# Substitutions in a nanobody modelled against prephenate dehydrogenase

The target was prephenate dehydrogenase from Paraferrimonas, possibly a single domain of it.

Target sequence: MATDTVLAQIRASLQTAYRQVHDADKTLEQLGQKGHANFGKIFKADQGFTAESNRFMPYLEEVVSDYDKLAASEQLDPEQLKPLVSKLGLLLNTLAQFKQQLSGAQKSQS

Starting nanobody, numbered sequentially along the chain: QVQLVETGGGLVQPGGSLRLSCTASGFTSSIAMSTWYRQAPGKQRELVAVIFPGIGFTNYTDSVRGRFTISRDNTKNMVYLQMNSLKPEDTAVYYCNVGSSDSWGQGTQVTVSS

Predicted starting complex, target first:
């Protein structure tokens, strides 16, 4: 797979993830305001992220920072690519699970 | 520790324009994301605009889309917000942020009134 194609696919995924992250964090803020339990860190220390937050946006910013470093290289460095793809996949999967849980909760309050 | 200084606010008439500037310093790693927020009296701070320059991405809250433009000069660590067609509901203190910093500057007041 050509370097430009891989970078374009990652870039598109990051752009799509922004909207999901923004919406998820807005929901997390609203849930915290209702006095529900304190939200812990979204990801555990052993899941590859160096960010530690109860919101999604710091994790997205970390993956975009990884992308910026990868894109500055003339070739795809596997040592940069592997953790980036792993963190991006984990972020997207967790956002999808979070959105699915919200749809169930919203439906039950109709 | 990240230090943020916002400038460029002021009093303008409806339909006017302002350009806000933000100087950021004190960070130890590259910054992939820059944001502008605003806080109107009696409201919570809300996101206005975001930029990820490395992936060519910007986004805006709906109420400012088409009127405001975020930009960033990475060589100077400057973030800008060009605000056109200002409305009274744009009145707020505007804050910039870089990355996911918990540090905030004093902000810059924008007041849109006749």
């Amino acid at each position: 797979m050509a370097t430009d194609t891989v970078l374009a696919q990652i870039r598109a995924s990051l752009q799509t993830a922004y909207r999901q992250v923004h919406d998820a964090d807005k929901t997390l803020e609203q849930l915290g305001q209702k006095g529900h339990a304190n939200f812990g860190k979204i990801f555990k220390a052993d899941q590859g992220f160096t960010a530690e937050s109860n919101r999604f946006m710091p994790y997205l910013e970390e993956v975009v920072s990884d992308y910026d470093k990868l894109a500055a290289s003339e070739q795809l460095d596997p040592e940069q690519l592997k953790p980036l793809v792993s963190k991006l996949g984990l972020l997207l999967n967790t956002l999808a699970q979070f959105k699915q849980q919200l749809s169930g909760a919203q439906k039950s309050q109709s | 520790q990240v230090q943020l200084v916002e400038t460029g606010g002021g009093l303008v008439q409806p339909g006017g324009s302002l350009r806000l500037s933000c100087t950021a310093s004190g960070f130890t790693s590259s910054i992939a994301m820059s944001t502008w927020y605003r806080q109107a009296p009696g409201k919570q701070r809300e996101l206005v605009a975001v930029i990820f320059p490395g992936i060519g991405f910007t986004n805006y809250t709906d109420s400012v889309r088409g009127r405001f433009t975020i930009s960033r000069d990475n060589t100077k660590n400057m973030v800008y917000l060009q605000m056109n067609s200002l409305k009274p509901e744009d009145t707020a203190v505007y804050y910039c942020n870089v990355g996911s910093s918990d540090s905030w500057g004093q902000g810059t007041q924008v007041t849109v009134s006749s």

All structures and binding effects were computed, and only experiments could confirm them.

## 1. A32P and S100L

With A32P and S100L, the nanobody was predicted to bind less well than the parent (the best design so far, here the starting one). In the parent, A32 in CDR1 packed against target V64 and S65, and S100 in CDR3 against target P58. The variant could not be placed reliably. Proline may have strained CDR1, or leucine may have crowded the CDR3 contact.

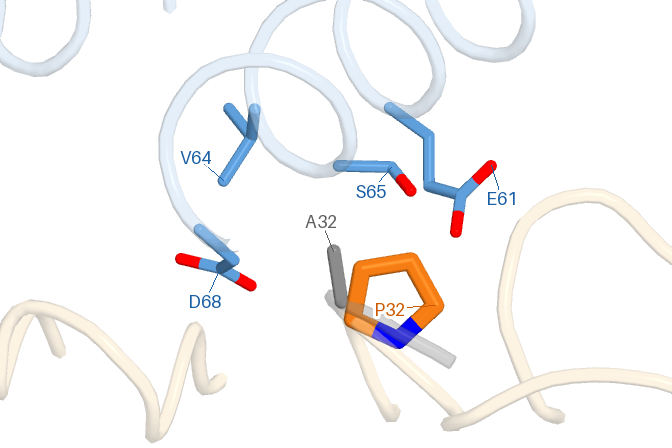
A32P, overlaid on the parent's pose near target E61, V64, S65 and D68, with the old side chain gray, the new one orange and target residues blue. These views use one predicted model apiece and draw its polar contacts as dashes; the text goes by what most predictions agree on, which may be fewer bonds.

## 2. A32M and I55N

In the modelling, A32M with I55N appeared to compromise binding, and no dependable pose emerged. The parent's I55, in CDR2, lay against target R11, L14, V64 and Y67 and made a backbone hydrogen bond to Q15. Polar asparagine probably suited this largely hydrophobic patch poorly, although the long methionine at position 32 could also have interfered.

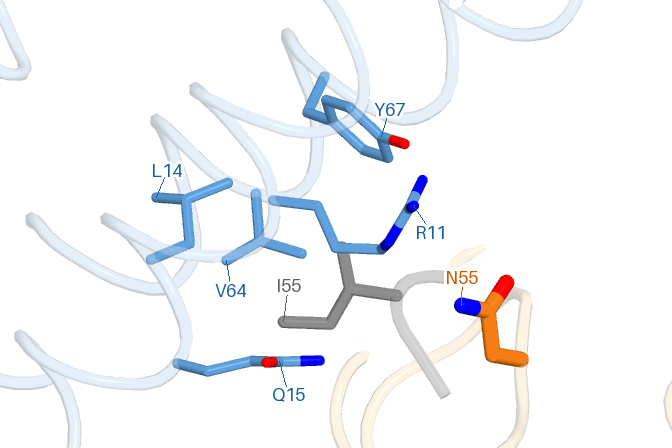
I55N, overlaid on the parent's pose, with target R11, L14, Q15, V64 and Y67.

## 3. S30D and S100F

When assessed, the S30D/S100F variant underperformed the parent in predicted binding. S30 in CDR1 had only grazed target S65 and K69, and the variant's own contacts could not be established. Aspartate may have been repelled by nearby target D68, or phenylalanine may have been too large beside target P58. The starting design remained the parent.

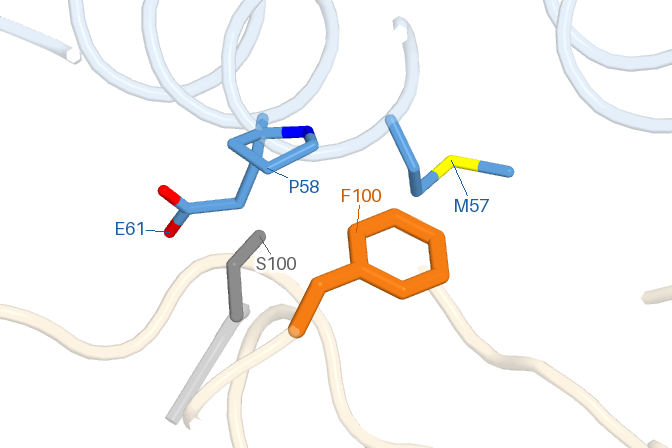
S100F, overlaid on the parent's pose, with target M57, P58 and E61.

## 4. A32V and G56R

Predicted affinity for A32V with G56R was greatly improved. V32 kept alanine's contacts with target V64 and S65 and also reached E61. In CDR2, where glycine had only brushed target Q15, R56 formed a backbone hydrogen bond to it and packed against target R11.

The added packing apparently outweighed the like charges now close together: binder R56 near target R11, and binder R65 near target R19. Neither substitution could be credited alone, and both were carried forward.

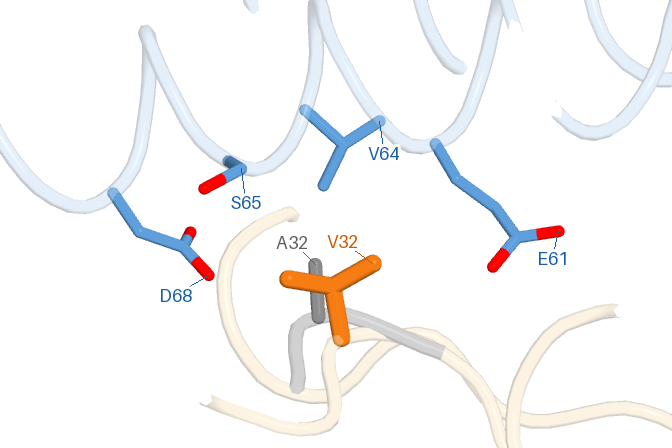
A32V with target E61, V64, S65 and D68.

## 5. G54A and I55V

The G54A/I55V variant was expected to bind far more weakly than the new parent, and its position on the target was uncertain. G54 in CDR2 had made only marginal contact with target Y67 and D68. Valine, one carbon shorter than isoleucine, may have underfilled the patch around target L14 and V64, but this pairing could not exclude an effect of alanine.

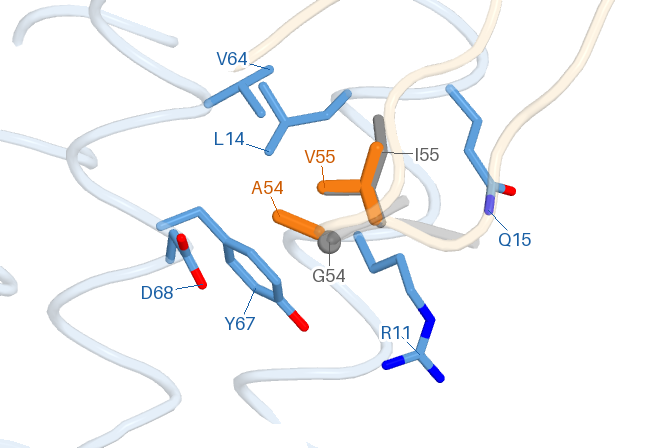
I55V and G54A with target R11, L14, Q15, V64, Y67 and D68.

## 6. F52V, G54K and S100I

Once F52V, G54K and S100I were made, the modelled interaction was severely undermined, leaving no credible pose. In the parent, F52 in CDR2 packed against target Y18 and V64, and S100 now hydrogen-bonded to target E61. Valine offered less reach and isoleucine lacked serine's hydroxyl, while lysine added bulk at position 54. Any of these could have contributed.

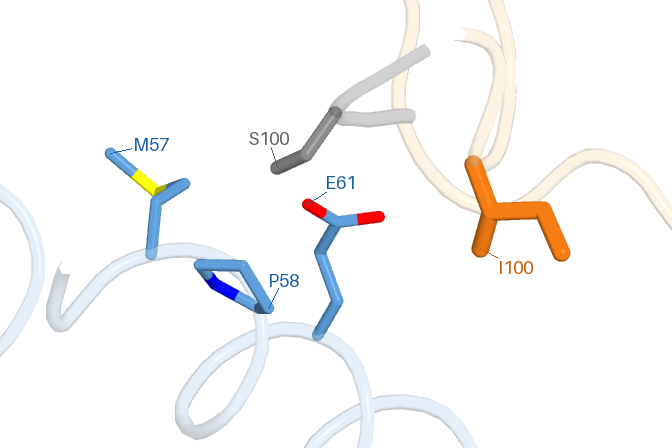
S100I, overlaid on the parent's pose, with target M57, P58 and E61.

## 7. G54R and F57T

Introducing G54R and F57T left the parent as the much better predicted binder. F57 in CDR2 had rested against target Q15 and Y18, a surface that the small threonine would probably cover poorly. Arginine at position 54 might have paired with target D68, but the variant gave no trustworthy pose to support that.

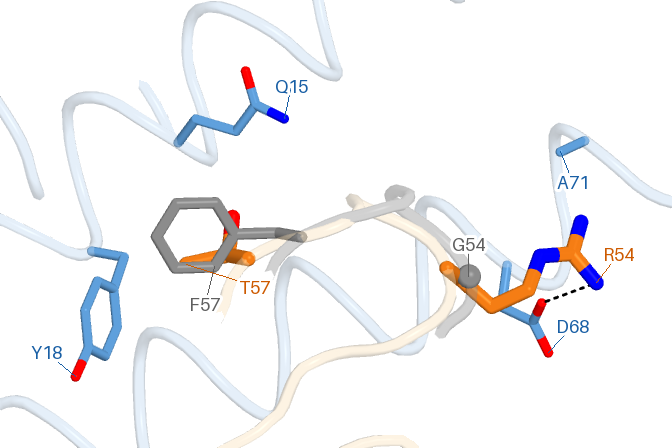
F57T and G54R with target Q15, Y18, D68 and A71.

## 8. V32N and M33V

According to the calculations, V32N with M33V sharply compromised binding. In the parent's CDR1, V32 packed against target E61, V64 and S65, and M33 against target M57 and E61. The new contacts could not be defined. Asparagine may have been too polar beside target V64, and valine too short to replace methionine.

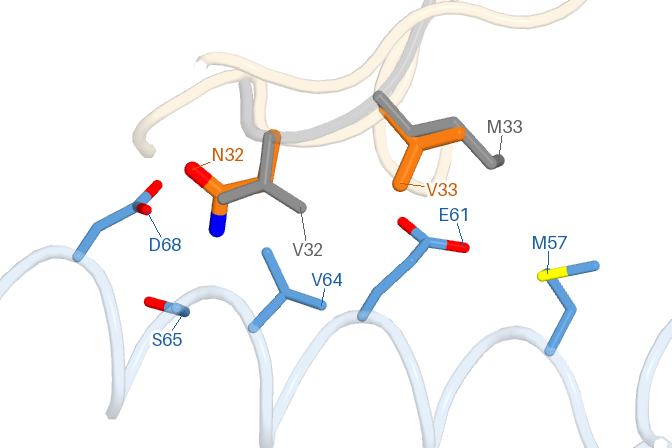
V32N and M33V, overlaid on the parent's pose, with target M57, E61, V64, S65 and D68.

## 9. F52W and R56G

On assessment, F52W with R56G fell far below the parent in predicted binding and yielded no reliable arrangement. Reverting to glycine removed the side chain that had packed against target R11. Tryptophan may also have been too bulky for the space that F52 occupied by target Y18 and V64.

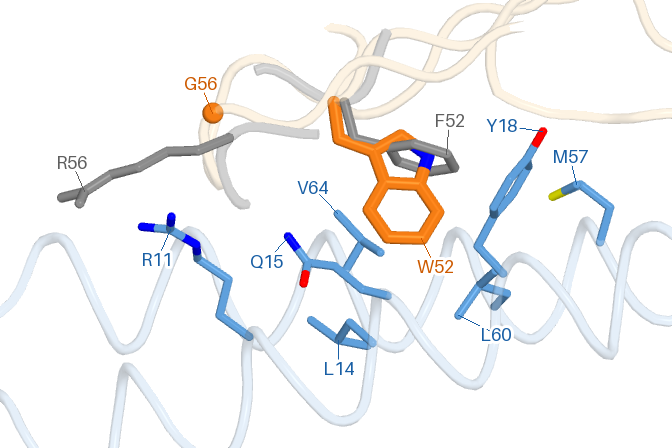
F52W and R56G with target R11, L14, Q15, Y18, M57, L60 and V64.

## 10. I55Y and F57M

Computed affinity for I55Y with F57M was heavily compromised, and the binding mode was unresolved. Both replacements retained hydrophobic surface but changed its shape. Tyrosine's rigid ring may not have fitted where I55 met target L14, V64 and Y67, and flexible methionine may have been a poor substitute for the F57 ring against target Y18.

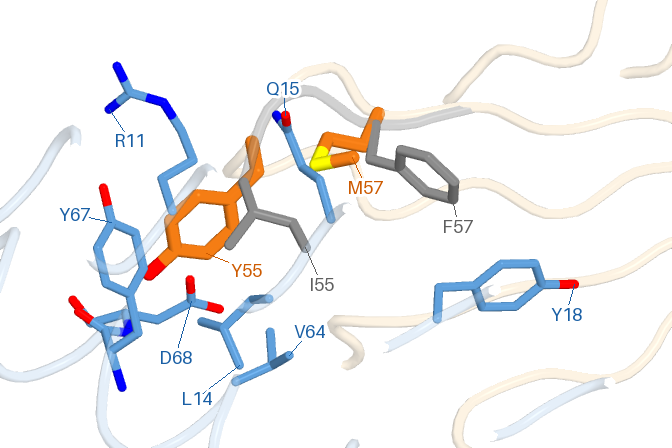
I55Y and F57M, overlaid on the parent's pose, with target R11, L14, Q15, Y18, V64, Y67 and D68.

## 11. R56G and G99R

One would have expected the R56G/G99R variant to bind much more weakly than the parent. G56 lost the packing against target R11 and the backbone hydrogen bond to Q15, while binder V32 lost contact with target V64. In CDR3, R99 only skimmed target E61, as glycine had, and formed no salt bridge. The losses suggested that R56 was useful despite its charge, although G99R may have shared the blame.

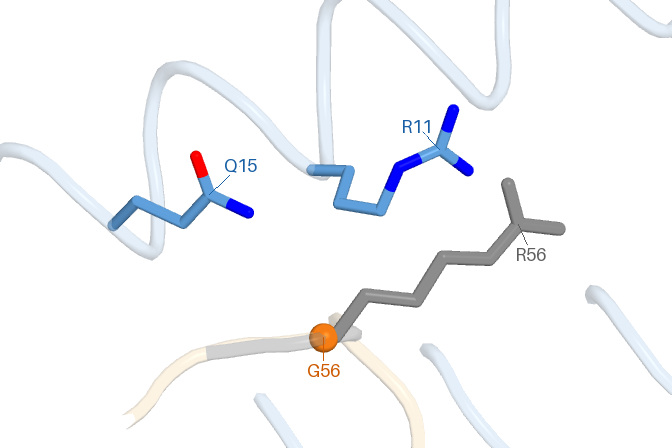
R56G with target R11 and Q15.

## 12. R56N and S100V

With R56N and S100V in place, the predicted interaction was greatly weakened. N56 retained only a glancing contact with target Q15, without arginine's backbone hydrogen bond or its packing against target R11. V100 packed against target M57 and P58 but gave up serine's hydrogen bonding to E61. The new nonpolar contact apparently did not offset these combined losses.

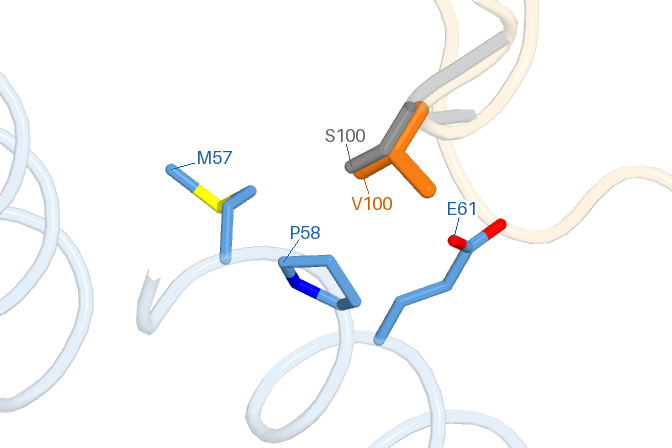
S100V with target M57, P58 and E61.

## 13. I55W and R56L

The I55W/R56L combination left the parent far ahead in predicted binding, and the variant could not be positioned with confidence. Tryptophan probably overfilled the site of I55 by target L14, V64 and Y67. Leucine may also have failed to reproduce arginine's long reach along target R11.

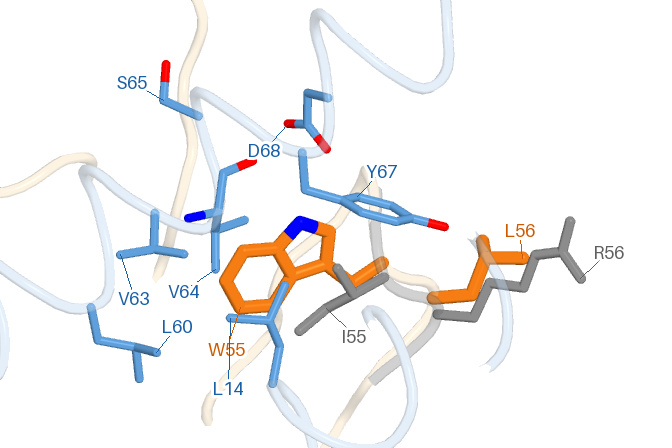
I55W and R56L, overlaid on the parent's pose, with target L14, L60, V63, V64, S65, Y67 and D68.

## 14. G54A and G99N

In the computed comparison, G54A with G99N appeared to boost binding. The methyl group of A54 packed against target D68, which glycine had scarcely reached, whereas N99 remained at the fringe of target E61. Binder I55 gained packing against target Q15, and V32 lost its contact with V64.

The contacts pointed to alanine, though it was not tested alone. Its acceptance here also made I55V the likelier problem in variant 5. Both substitutions entered the parent.

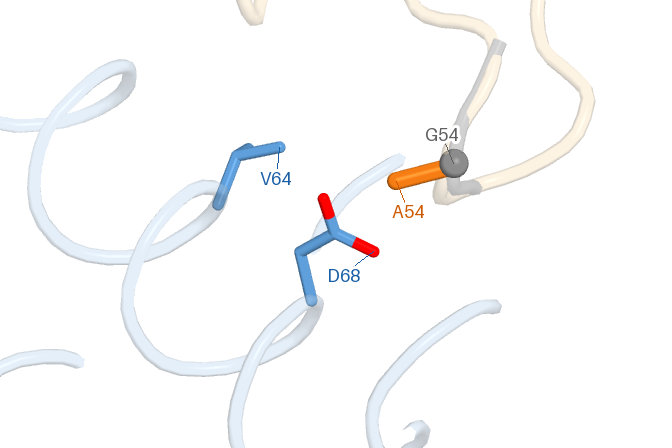
G54A with target V64 and D68.

## 15. V50W and A54K

Evaluated together, V50W and A54K greatly underperformed the new parent in predicted binding, with no convincing pose. V50 in CDR2 had packed against target Y18, where tryptophan may have clashed. Lysine replaced the compact A54 contact with target D68. As in variants 6 and 7, a long basic residue at position 54 accompanied a large decline, but other substitutions again obscured its role.

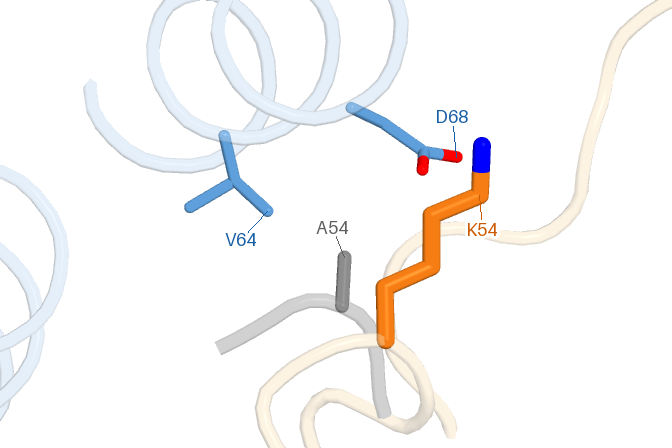
A54K, overlaid on the parent's pose, with target V64 and D68.

## 16. S30N, V32L and I55L

Predicted affinity for S30N, V32L and I55L together was much reduced, although the contacts changed little. N30 lost serine's faint touch on target S65, and L32 packed against target E61 and S65 as valine had. L55 kept isoleucine's contacts except the packing against target Q15. These differences did not explain so large a decline; the β-branched shapes of valine and isoleucine may simply have fitted better.

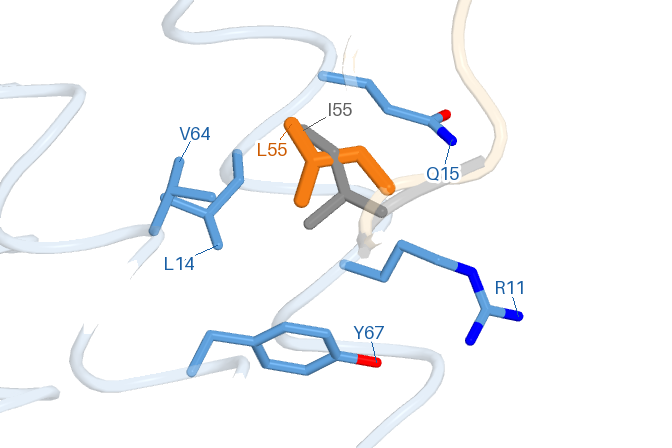
I55L with target R11, L14, Q15, V64 and Y67.

## 17. S30R, M33K and F52L

The variant carrying S30R, M33K and F52L was expected to bind more tightly than the parent. R30 turned a marginal contact into packing against target S65, D68 and K69, with a salt bridge to D68 despite the nearby positive charge of K69. K33 preserved methionine's packing against target M57 and E61 and added a salt bridge to E61. L52 maintained the contacts with target Y18 and V64.

Elsewhere, binder V32 regained target V64, F57 reached target R19, and N99 packed against target E61. Charge pairing was a plausible source of the gain, but no substitution was isolated. All three were carried forward.

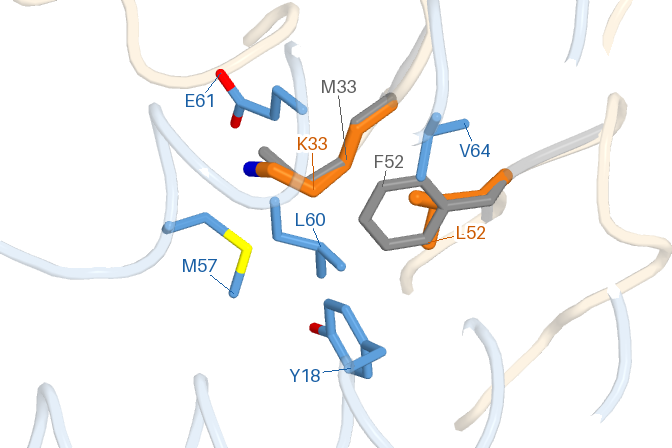
F52L and M33K with target Y18, M57, L60, E61 and V64.

## 18. K33F and A54G

After K33F and A54G, the modelled interaction was strongly undermined. F33 still packed against target M57 and E61 but could not form the salt bridge. G54 lost alanine's packing against target D68 and only grazed R11, Y67 and D68. Binder R30, though unchanged, lost its salt bridge to D68 and its packing against S65. The loss of charge pairing at both acidic residues probably outweighed any relief of repulsion from target K69.

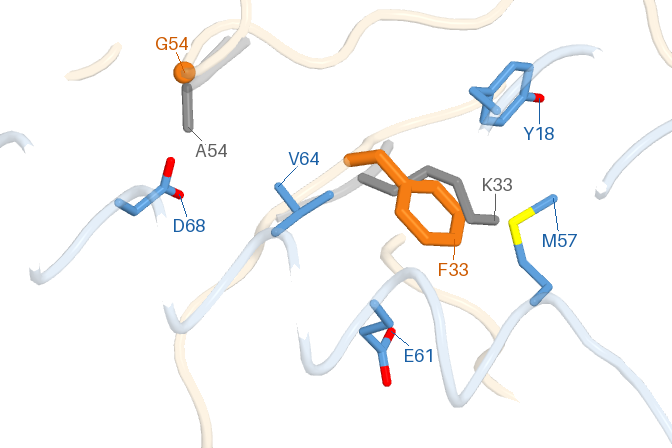
K33F and A54G with target Y18, M57, E61, V64 and D68.

## Final design and target preferences

Variant 17 was the best design overall. It carried S30R, A32V, M33K, F52L, G54A, G56R and G99N, had a confidently modelled interface, and was predicted to bind far better than the starting nanobody.

Final sequence: QVQLVETGGGLVQPGGSLRLSCTASGFTSRIVKSTWYRQAPGKQRELVAVILPAIRFTNYTDSVRGRFTISRDNTKNMVYLQMNSLKPEDTAVYYCNVNSSDSWGQGTQVTVSS

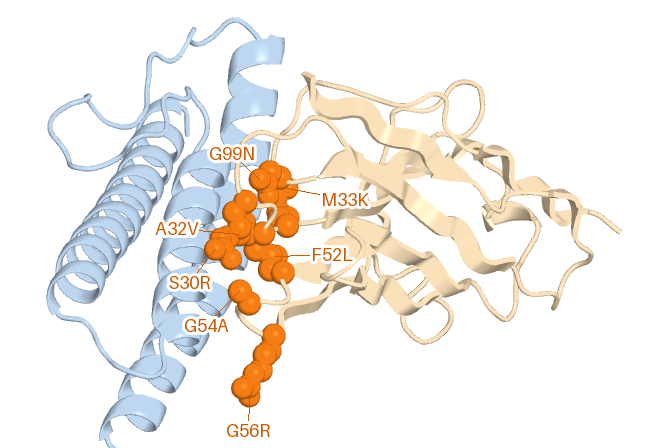
The whole final complex, with the target pale blue, the nanobody pale orange and side chains that differ from the start as orange spheres.

On this helical site, the predictions favored closely fitted hydrophobic residues in CDR2. I55 covered target L14, V64 and Y67, while V50, L52 and F57 packed around target Y18. Position 52 accommodated leucine or phenylalanine. Compact side chains suited position 32 (valine, against target V64 and S65) and position 54 (alanine, against target D68).

The predictions also favored long basic residues in CDR1, with R30 paired to target D68 and K33 to target E61. Small, polar S100 hydrogen-bonded to the same glutamate, with N99 packed alongside. Arginine was preferred at position 56, where it packed against target R11 and made a backbone hydrogen bond to Q15.

Because substitutions were always combined, the features to avoid were inferred from recurring patterns. Predicted binding fell in every variant that replaced I55, even conservatively, or replaced R56 or F57. It also fell in those with tryptophan at position 50 or 52, a long basic residue at 54, a hydrophobic residue at 100, or an aromatic ring in place of K33.